Engineer: The surface our nanobody covers is a patch of strands and loops toward the C-terminus of a Prevotellaceae acyltransferase.

The target sequence is: MNPILIIGDDCQFGAFTHITCSNKIVIKNHCLLGKWVTISDNNHGNTDLDSLLIHPIEREITSKGSITIEEDVWIGDKVTILSNVVIGKGTVIAANSVVTKSVPPYSVVAGNPAQIIKRRKK

The starting nanobody is: DVQLVESGGGLVQPGGSLRLSCAYSGSISSIAYMDWYRQAPGKERELVAGIFVGRTVYADSTNYADSVKGRFTISRDSAKNTVYLQMNSLKPEDTAVYYCNAESQYDPSFPDYWGQGTQVTVSS

Structure prediction before any mutation:
């Protein structure tokens, strides 16, 4: 793998936040990330029933896709962002959320899995 | 400009179901959300459900008012440029005129568009 990590201008990261990149992770300008945030574009692969017979460490590391965090995103403490996700500009991810799918711009999402709880009207 | 045509309203008994449709046409590439709103007599118009129809990476992201979660489902058929609101377990409180709305991709110069509305009445 040839990982690419790009972090834009004026981003702030809280303590114990970690990024595991095997594919591509882009964090654009003016993002604020809280403490204990996890951003990972990879894992130990498939969880289908036959894969349960394989020791986890022996499973191949895979990535379902890149992660892009657009401009002006606010990520609360203890958020997990999984692979193949685009977080749209101006979005807020509430603390303790797990983001498994892309989130449109100017949204507030919460929960595990994260769901839109409100959005900006123009 | 964008044209919206709602259909599927009517009279139904409590506990019943209806499916509303909203066909959209015209300059649709600028649309970010297709939403359903409702307005009961003497009340303000309220958002019922929305579905993202813009950039495909966000496609089919949905949101619902708390009062309809678990009972209503918004969906779309992109080949027909139509959004649907499946309304199950209907209550008298769901009685309202339901409006389809097309919201732009966060460009303040792009106006929102509204349909004419379709009446839904839930009564014995």
């Amino acid at each position: 793998m040839n990982p690419i990590l790009i972090i834009g201008d004026d981003c702030q990261f809280g303590a114990f936040t970690h990024i595991t990149c095997s594919n591509k992770i882009v964090i654009k300008n003016h993002c604020l990330l809280g403490k204990w945030v996890t951003i990972s574009d990879n894992n130990h692969g498939n969880t289908d029933l036959d894969s349960l017979l394989i020791h986890p460490i022996e499973r191949e590391i895979t990535s379902k896709g890149s992660i892009t965090i657009e401009e002006d995103v606010w990520i609360g403490d203890k958020v997990t962002i999984l692979s193949n996700v685009v977080i749209g500009k101006g979005t807020v991810i509430a603390a303790n959320s797990v983001v498994t799918k892309s989130v449109p711009p100017y949204s507030v999402v919460a929960g595990n899995p994260a769901q839109i709880i409100k959005r900006r009207k123009k | 400009d964008v044209q919206l045509v709602e259909s599927g309203g009517g009279l139904v008994q409590p506990g019943g179901s209806l499916r509303l449709s909203c066909a959209y046409s015209g300059s649709i590439s600028s649309i970010a959300y297709m939403d359903w709103y409702r307005q009961a007599p003497g009340k303000e118009r309220e958002l019922v459900a929305g579905i993202f129809v813009g950039r495909t990476v966000y496609a089919d992201s949905t949101n619902y008012a708390d009062s309809v979660k678990g009972r209503f489902t918004i969906s779309r058929d992109s080949a027909k440029n139509t959004v649907y609101l499946q309304m199950n377990s209907l209550k008298p409180e769901d009685t309202a005129v339901y409006y389809c709305n097309a919201e732009s991709q966060y460009d303040p110069s792009f106006p929102d568009y509204w349909g004419q509305g379709t009446q839904v009445t839930v009564s014995s």

Analyst: Every structure and binding outcome here is a computer prediction, with nothing measured. Residues are numbered sequentially along each chain, without an antibody scheme.

Engineer: What does D35N/D112Y do? The binder's Asp35 in CDR1 forms salt bridges with target Arg119 and Lys121, and its Asp112 in CDR3 pairs with target Lys122.

Analyst: This candidate is expected to be a weaker binder, so the start remains our template, the best design so far. No reliable pose emerges, but removing negative charges beside a basic tail probably costs attraction.

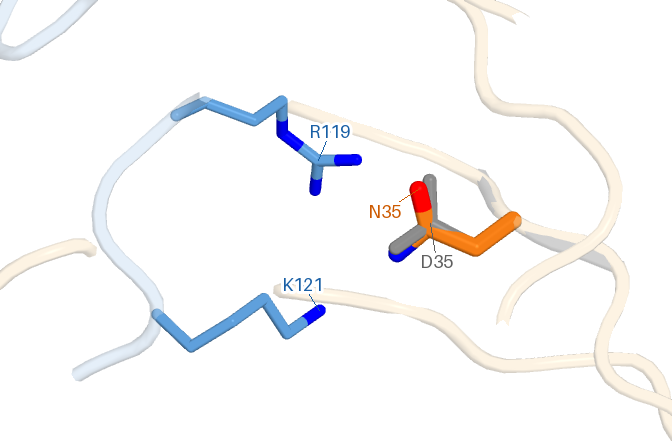
D35N is overlaid on the template's pose, with the old side chain gray, the new one orange, and target Arg119 and Lys121 blue. Dashes in these pictures mark polar contacts in a single prediction; a bond that most other predictions lack is treated as absent in the text.

Engineer: And F52P/Y58F in CDR2? Phe52 rests on target Pro104, while Tyr58 covers target Val86, Gly88 and Ser102 through Pro105.

Analyst: It comes out behind in the prediction and cannot be placed with confidence. Proline may distort the loop, or the tyrosine hydroxyl may matter; the pair cannot separate these effects.

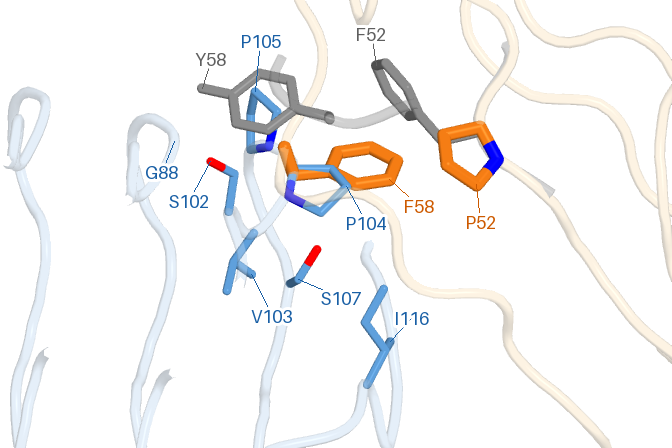
F52P/Y58F is overlaid on the template's pose near target Gly88 and Ser102 through Pro105.

Engineer: What about Y33W in CDR1, where Tyr33 lies against target Pro104 and Arg119?

Analyst: That is a large predicted gain, and it becomes the template. Trp33 keeps both contacts and also reaches target Ile116. Its broader ring probably spans this largely nonpolar patch more fully.

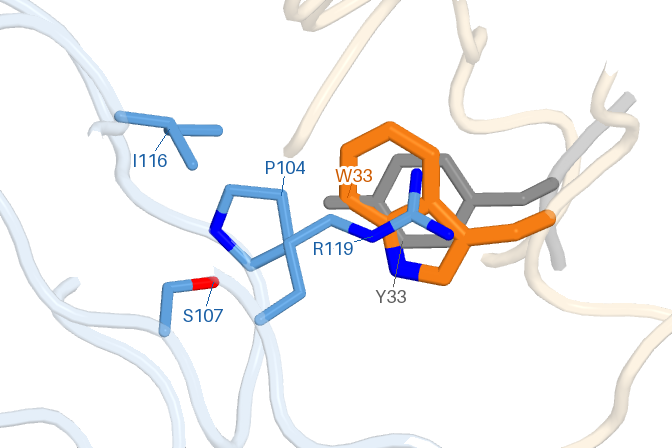
Y33W is shown with target Pro104, Ile116 and Arg119.

Engineer: How does F52Y/T56P fare? The binder's Phe52 touches target Pro104, and its Thr56 has no stable partner on the target.

Analyst: It comes out ahead in the prediction, and both mutations carry forward. Tyr52 still meets target Pro104 and Pro56 makes no steady contact, so the contacts don't explain the gain. Proline might stiffen CDR2, but neither mutation is isolated.

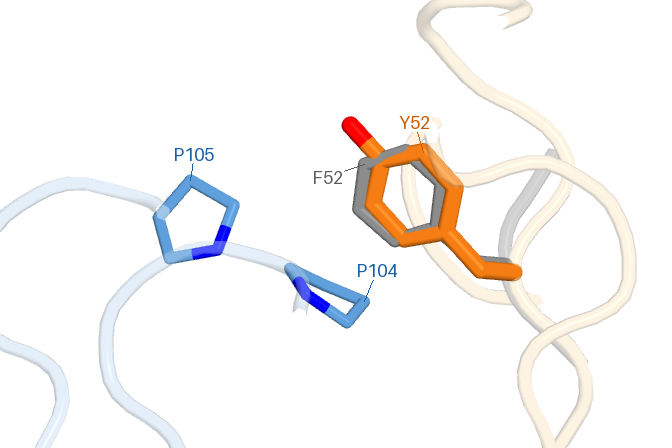
F52Y is shown beside target Pro104 and Pro105.

Engineer: Then Y52V, replacing that ring on target Pro104?

Analyst: The candidate is expected to be a much weaker binder. Val52 still touches the proline, but binder Tyr58 loses target Gly88. An aromatic ring here may help position the rest of CDR2.

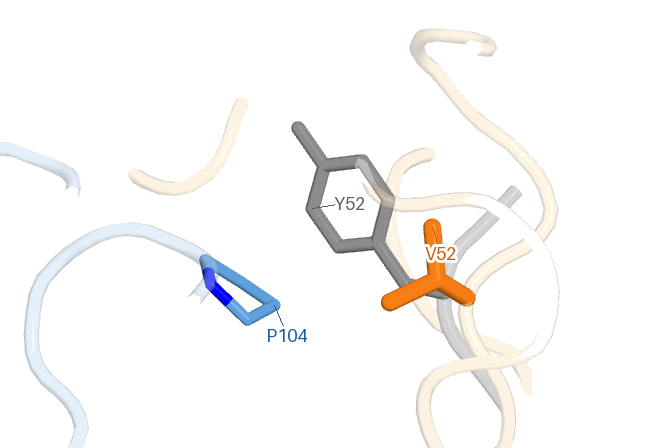
Y52V is shown against target Pro104.

Engineer: What happens with R55L/Y106L? Arg55 in CDR2 only grazes target Glu70, and Tyr106 in CDR3 brushes target Arg120 and Lys122.

Analyst: The prediction is essentially unchanged, and the template stays. Neither leucine holds a contact, suggesting that these positions contribute little in this template.

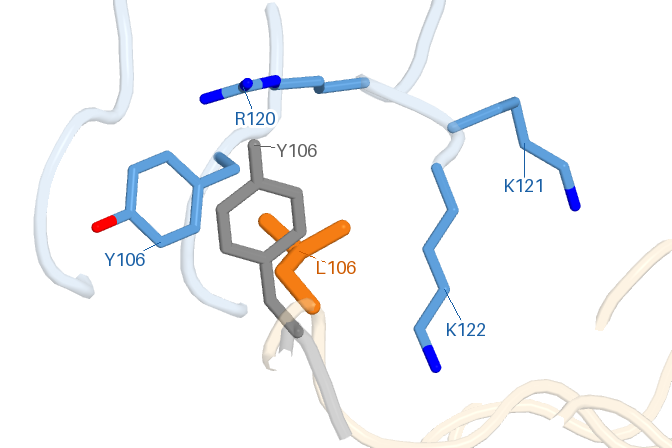
Y106L is shown with the target's Tyr106, Arg120 and Lys122.

Engineer: And G50R/D112Y? Gly50 in CDR2 just reaches target Arg119, while binder Asp112 pairs with target Lys122.

Analyst: A large predicted loss follows, with no dependable pose. Arginine could crowd and repel target Arg119, and tyrosine cannot keep the salt bridge. Either or both may be responsible.

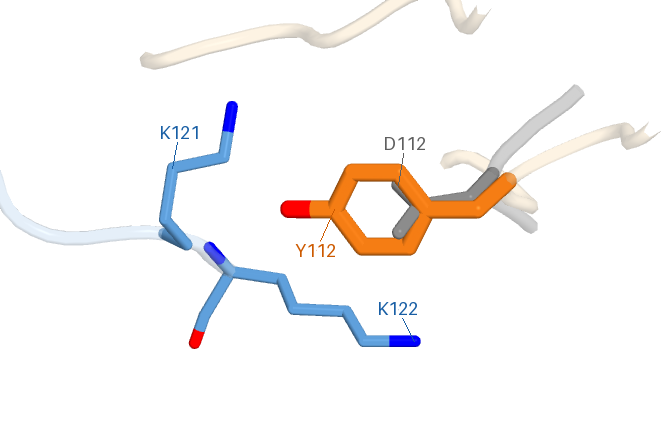
D112Y is overlaid on the template's pose near target Lys121 and Lys122.

Engineer: What does E103M do? Glu103 in CDR3 forms a salt bridge with target Arg119.

Analyst: It comes out about level in the prediction and is not kept. Met103 lies against target Lys121, while binder Asp35 loses its bridge to that lysine. New packing may roughly offset the lost charge pairs.

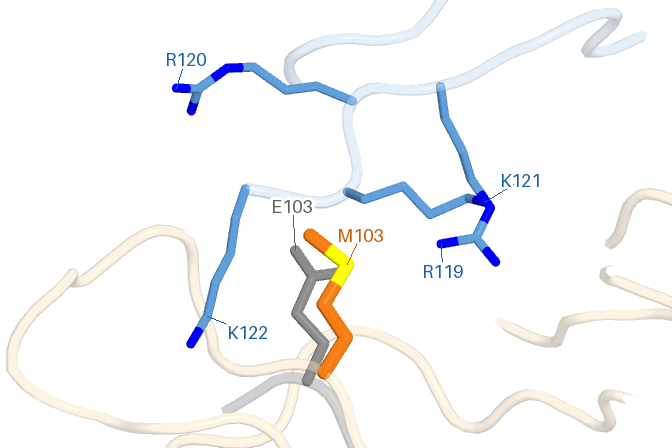
E103M is shown with target Arg119 through Lys122.

Engineer: And E103M/Q105D? Binder Glu103 has that bridge to target Arg119, and nearby Gln105 has no lasting target contact.

Analyst: This one is expected to be a stronger binder and becomes the template. Met103 lies along target Arg120, Lys121 and Lys122. Asp105 touches target Pro105 and makes a backbone hydrogen bond to Arg120.

In the framework, Tyr37 trades its hydrogen bond with target Lys121 for one to the backbone of Lys122, which it also rests against. Binder Leu47 meets target Lys121, though Asp35 again loses its bridge there. Since E103M alone is neutral, Q105D appears to make the difference alongside methionine, perhaps by reseating the target's tail.

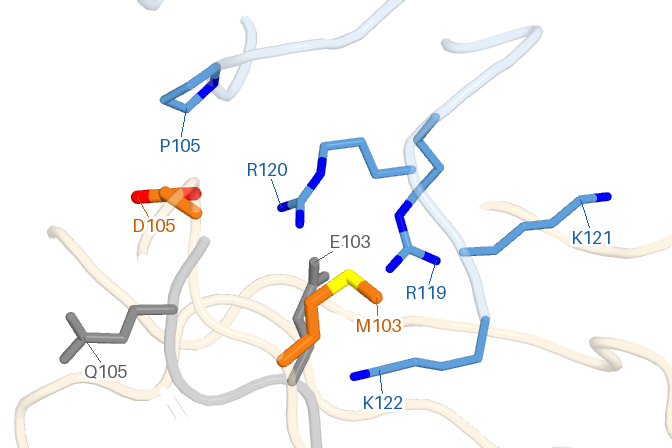
E103M/Q105D is shown with target Pro105 and Arg119 through Lys122.

Engineer: How about Y106S/D112P? The binder's Tyr106 now leans on the target's own Tyr106, and binder Asp112 still pairs with target Lys122.

Analyst: That is a predicted loss. Ser106 holds no contact, and Pro112 touches the lysine without a salt bridge. Binder Met103 and Ser104 both let go of target Arg120, although binder Val57 gains a backbone hydrogen bond to target Ser102. CDR3 probably grips the tail less well.

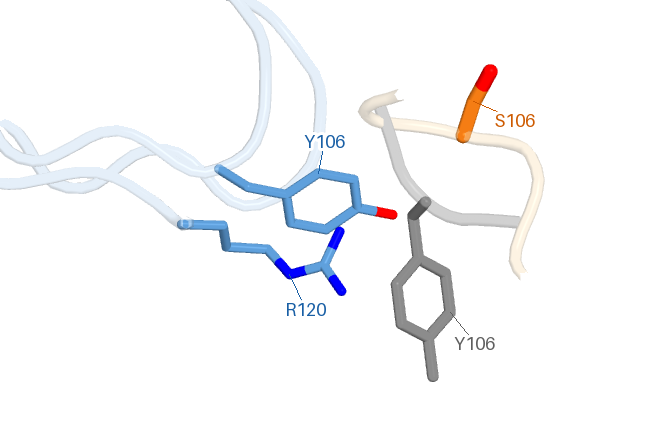
Y106S is shown with the target's Tyr106 and Arg120.

Engineer: What of W33R/V57M? Binder Trp33 covers target Pro104, Ile116 and Arg119, and Val57 in CDR2 sits on target Val86.

Analyst: It comes out far behind in the prediction, and its placement is uncertain. Trading a broad ring for a positive charge beside target Arg119 is a plausible cause, though the longer methionine may contribute.

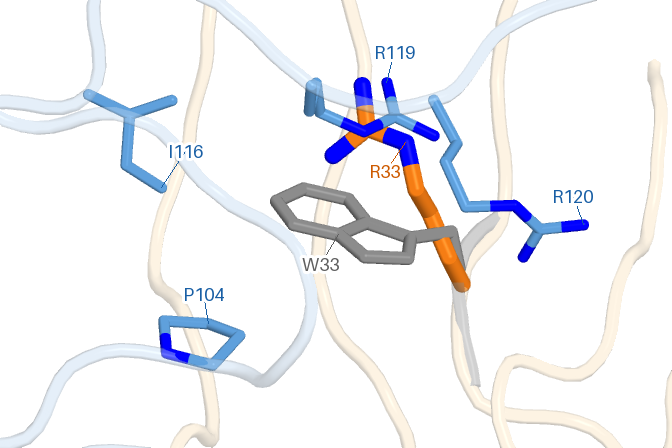
W33R is overlaid on the template's pose near target Pro104, Ile116 and Arg119.

Engineer: And Y52G/Y106N? These binder tyrosines contact the target's Pro104 and Pro105 pair and its Tyr106, respectively.

Analyst: A much weaker binder is expected, with no trustworthy pose. Losing both rings likely removes packing, and glycine may also loosen CDR2.

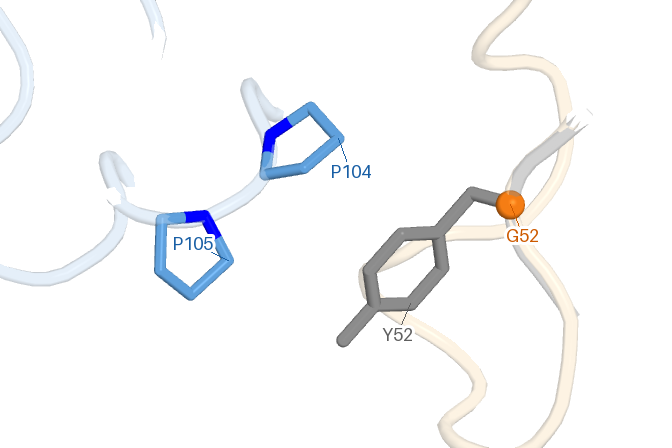
Y52G is overlaid on the template's pose beside target Pro104 and Pro105.

Engineer: What about R55K? In this template, binder Arg55 forms a salt bridge with target Glu70.

Analyst: Predicted binding hardly moves, so arginine stays. Lys55 has no steady target contact, which suggests that the bridge is worth little.

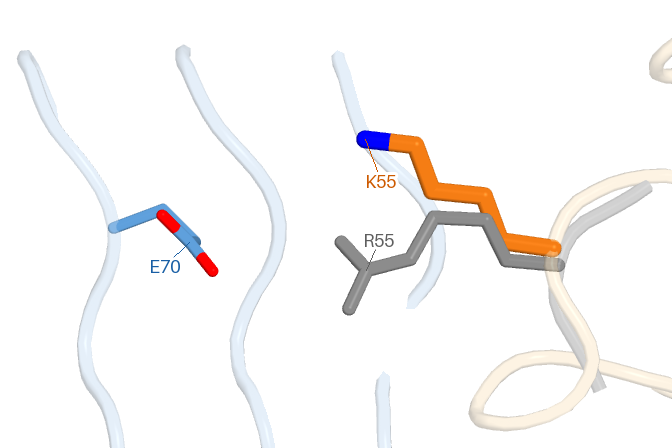
R55K is shown with target Glu70.

Engineer: How does D35G/R55M do? Binder Asp35 pairs with target Arg119, and binder Arg55 with target Glu70.

Analyst: The predicted loss is large. Neither new residue holds a contact, and framework Tyr37 and Leu47 lose the target's terminal lysines, while binder Phe110 gains a backbone hydrogen bond to target Lys122. Given the tolerance at position 55, losing Asp35 is the likelier cause, though it is not isolated.

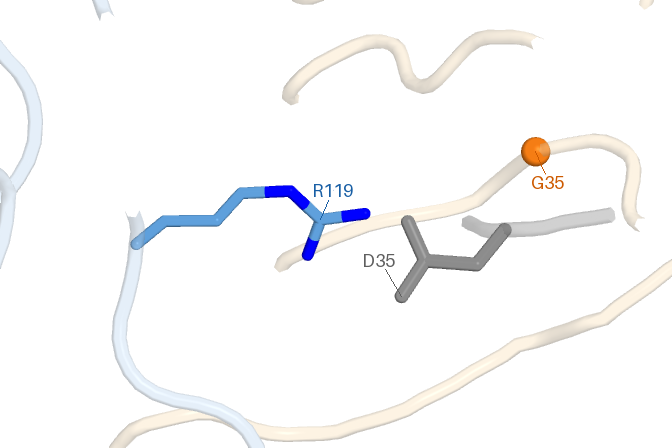
D35G is shown with target Arg119.

Engineer: And G50N, where the binder's glycine only skims target Arg119?

Analyst: It falls far behind in the prediction. Asn50 presses against that arginine, and again Phe110 gains its backbone bond while Tyr37 and Leu47 lose the lysines. A side chain here probably takes up room the target's tail needs, which also fits the candidate containing G50R.

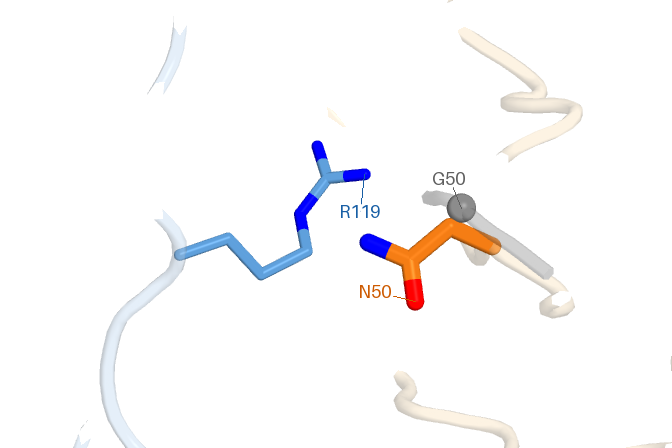
G50N is shown beside target Arg119.

Engineer: What does D35H/M103R give? Binder Asp35 bridges to target Arg119, and binder Met103 lines target Arg120 through Lys122.

Analyst: It is expected to be a far weaker binder. His35 touches and hydrogen-bonds to target Arg119, but Arg103 only grazes the lysines, and Tyr37 and Leu47 lose them. Removing an acid while adding a positive charge probably suits this basic tail poorly.

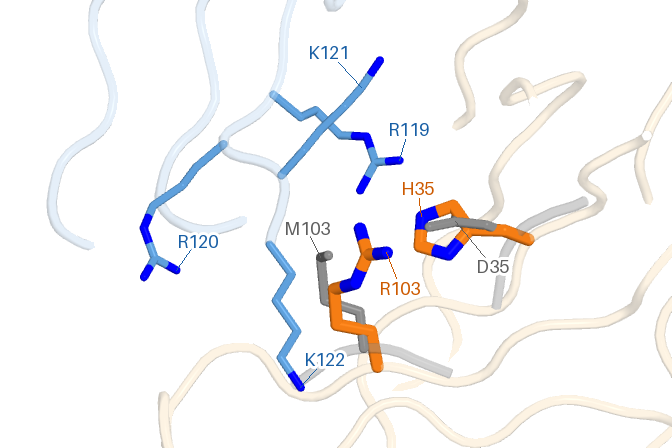
D35H/M103R is shown with target Arg119 through Lys122.

Engineer: Which design is best overall?

Analyst: The template carrying Y33W/F52Y/T56P/E103M/Q105D. It is expected to be a much stronger binder than the start, with moderate confidence in its modelled interface.

Its sequence is: DVQLVESGGGLVQPGGSLRLSCAYSGSISSIAWMDWYRQAPGKERELVAGIYVGRPVYADSTNYADSVKGRFTISRDSAKNTVYLQMNSLKPEDTAVYYCNAMSDYDPSFPDYWGQGTQVTVSS

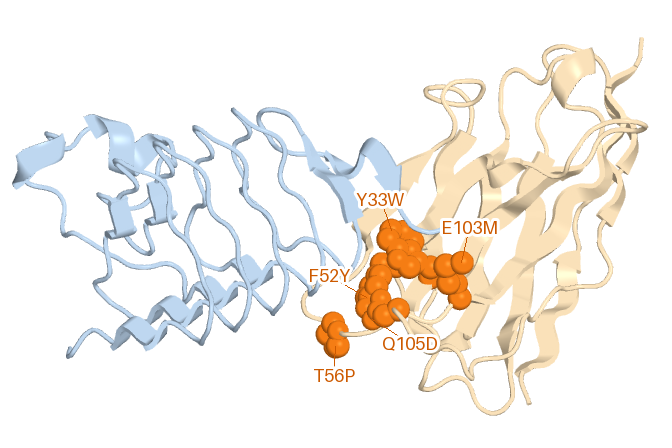
The whole complex shows the target in pale blue and the binder in pale orange, with side chains changed from the start as orange spheres.

Engineer: So what does this target want from a binder?

Analyst: The predictions favor aromatic cover around target Pro104, from tryptophan at binder position 33 and tyrosines at 52 and 58. Along the basic tail, they favor binder Asp35 facing target Arg119 and binder Asp112 facing target Lys122, although those acids are only changed alongside other mutations. The binder's Met103 and Asp105 together add packing and a backbone hydrogen bond, supported by framework Tyr37 and Leu47.

Binder position 55 looks tolerant. The predictions favor keeping glycine at 50, and they argue against small residues at 52, stripping the acids at 35 and 112, and adding positive charge beside the target's tail.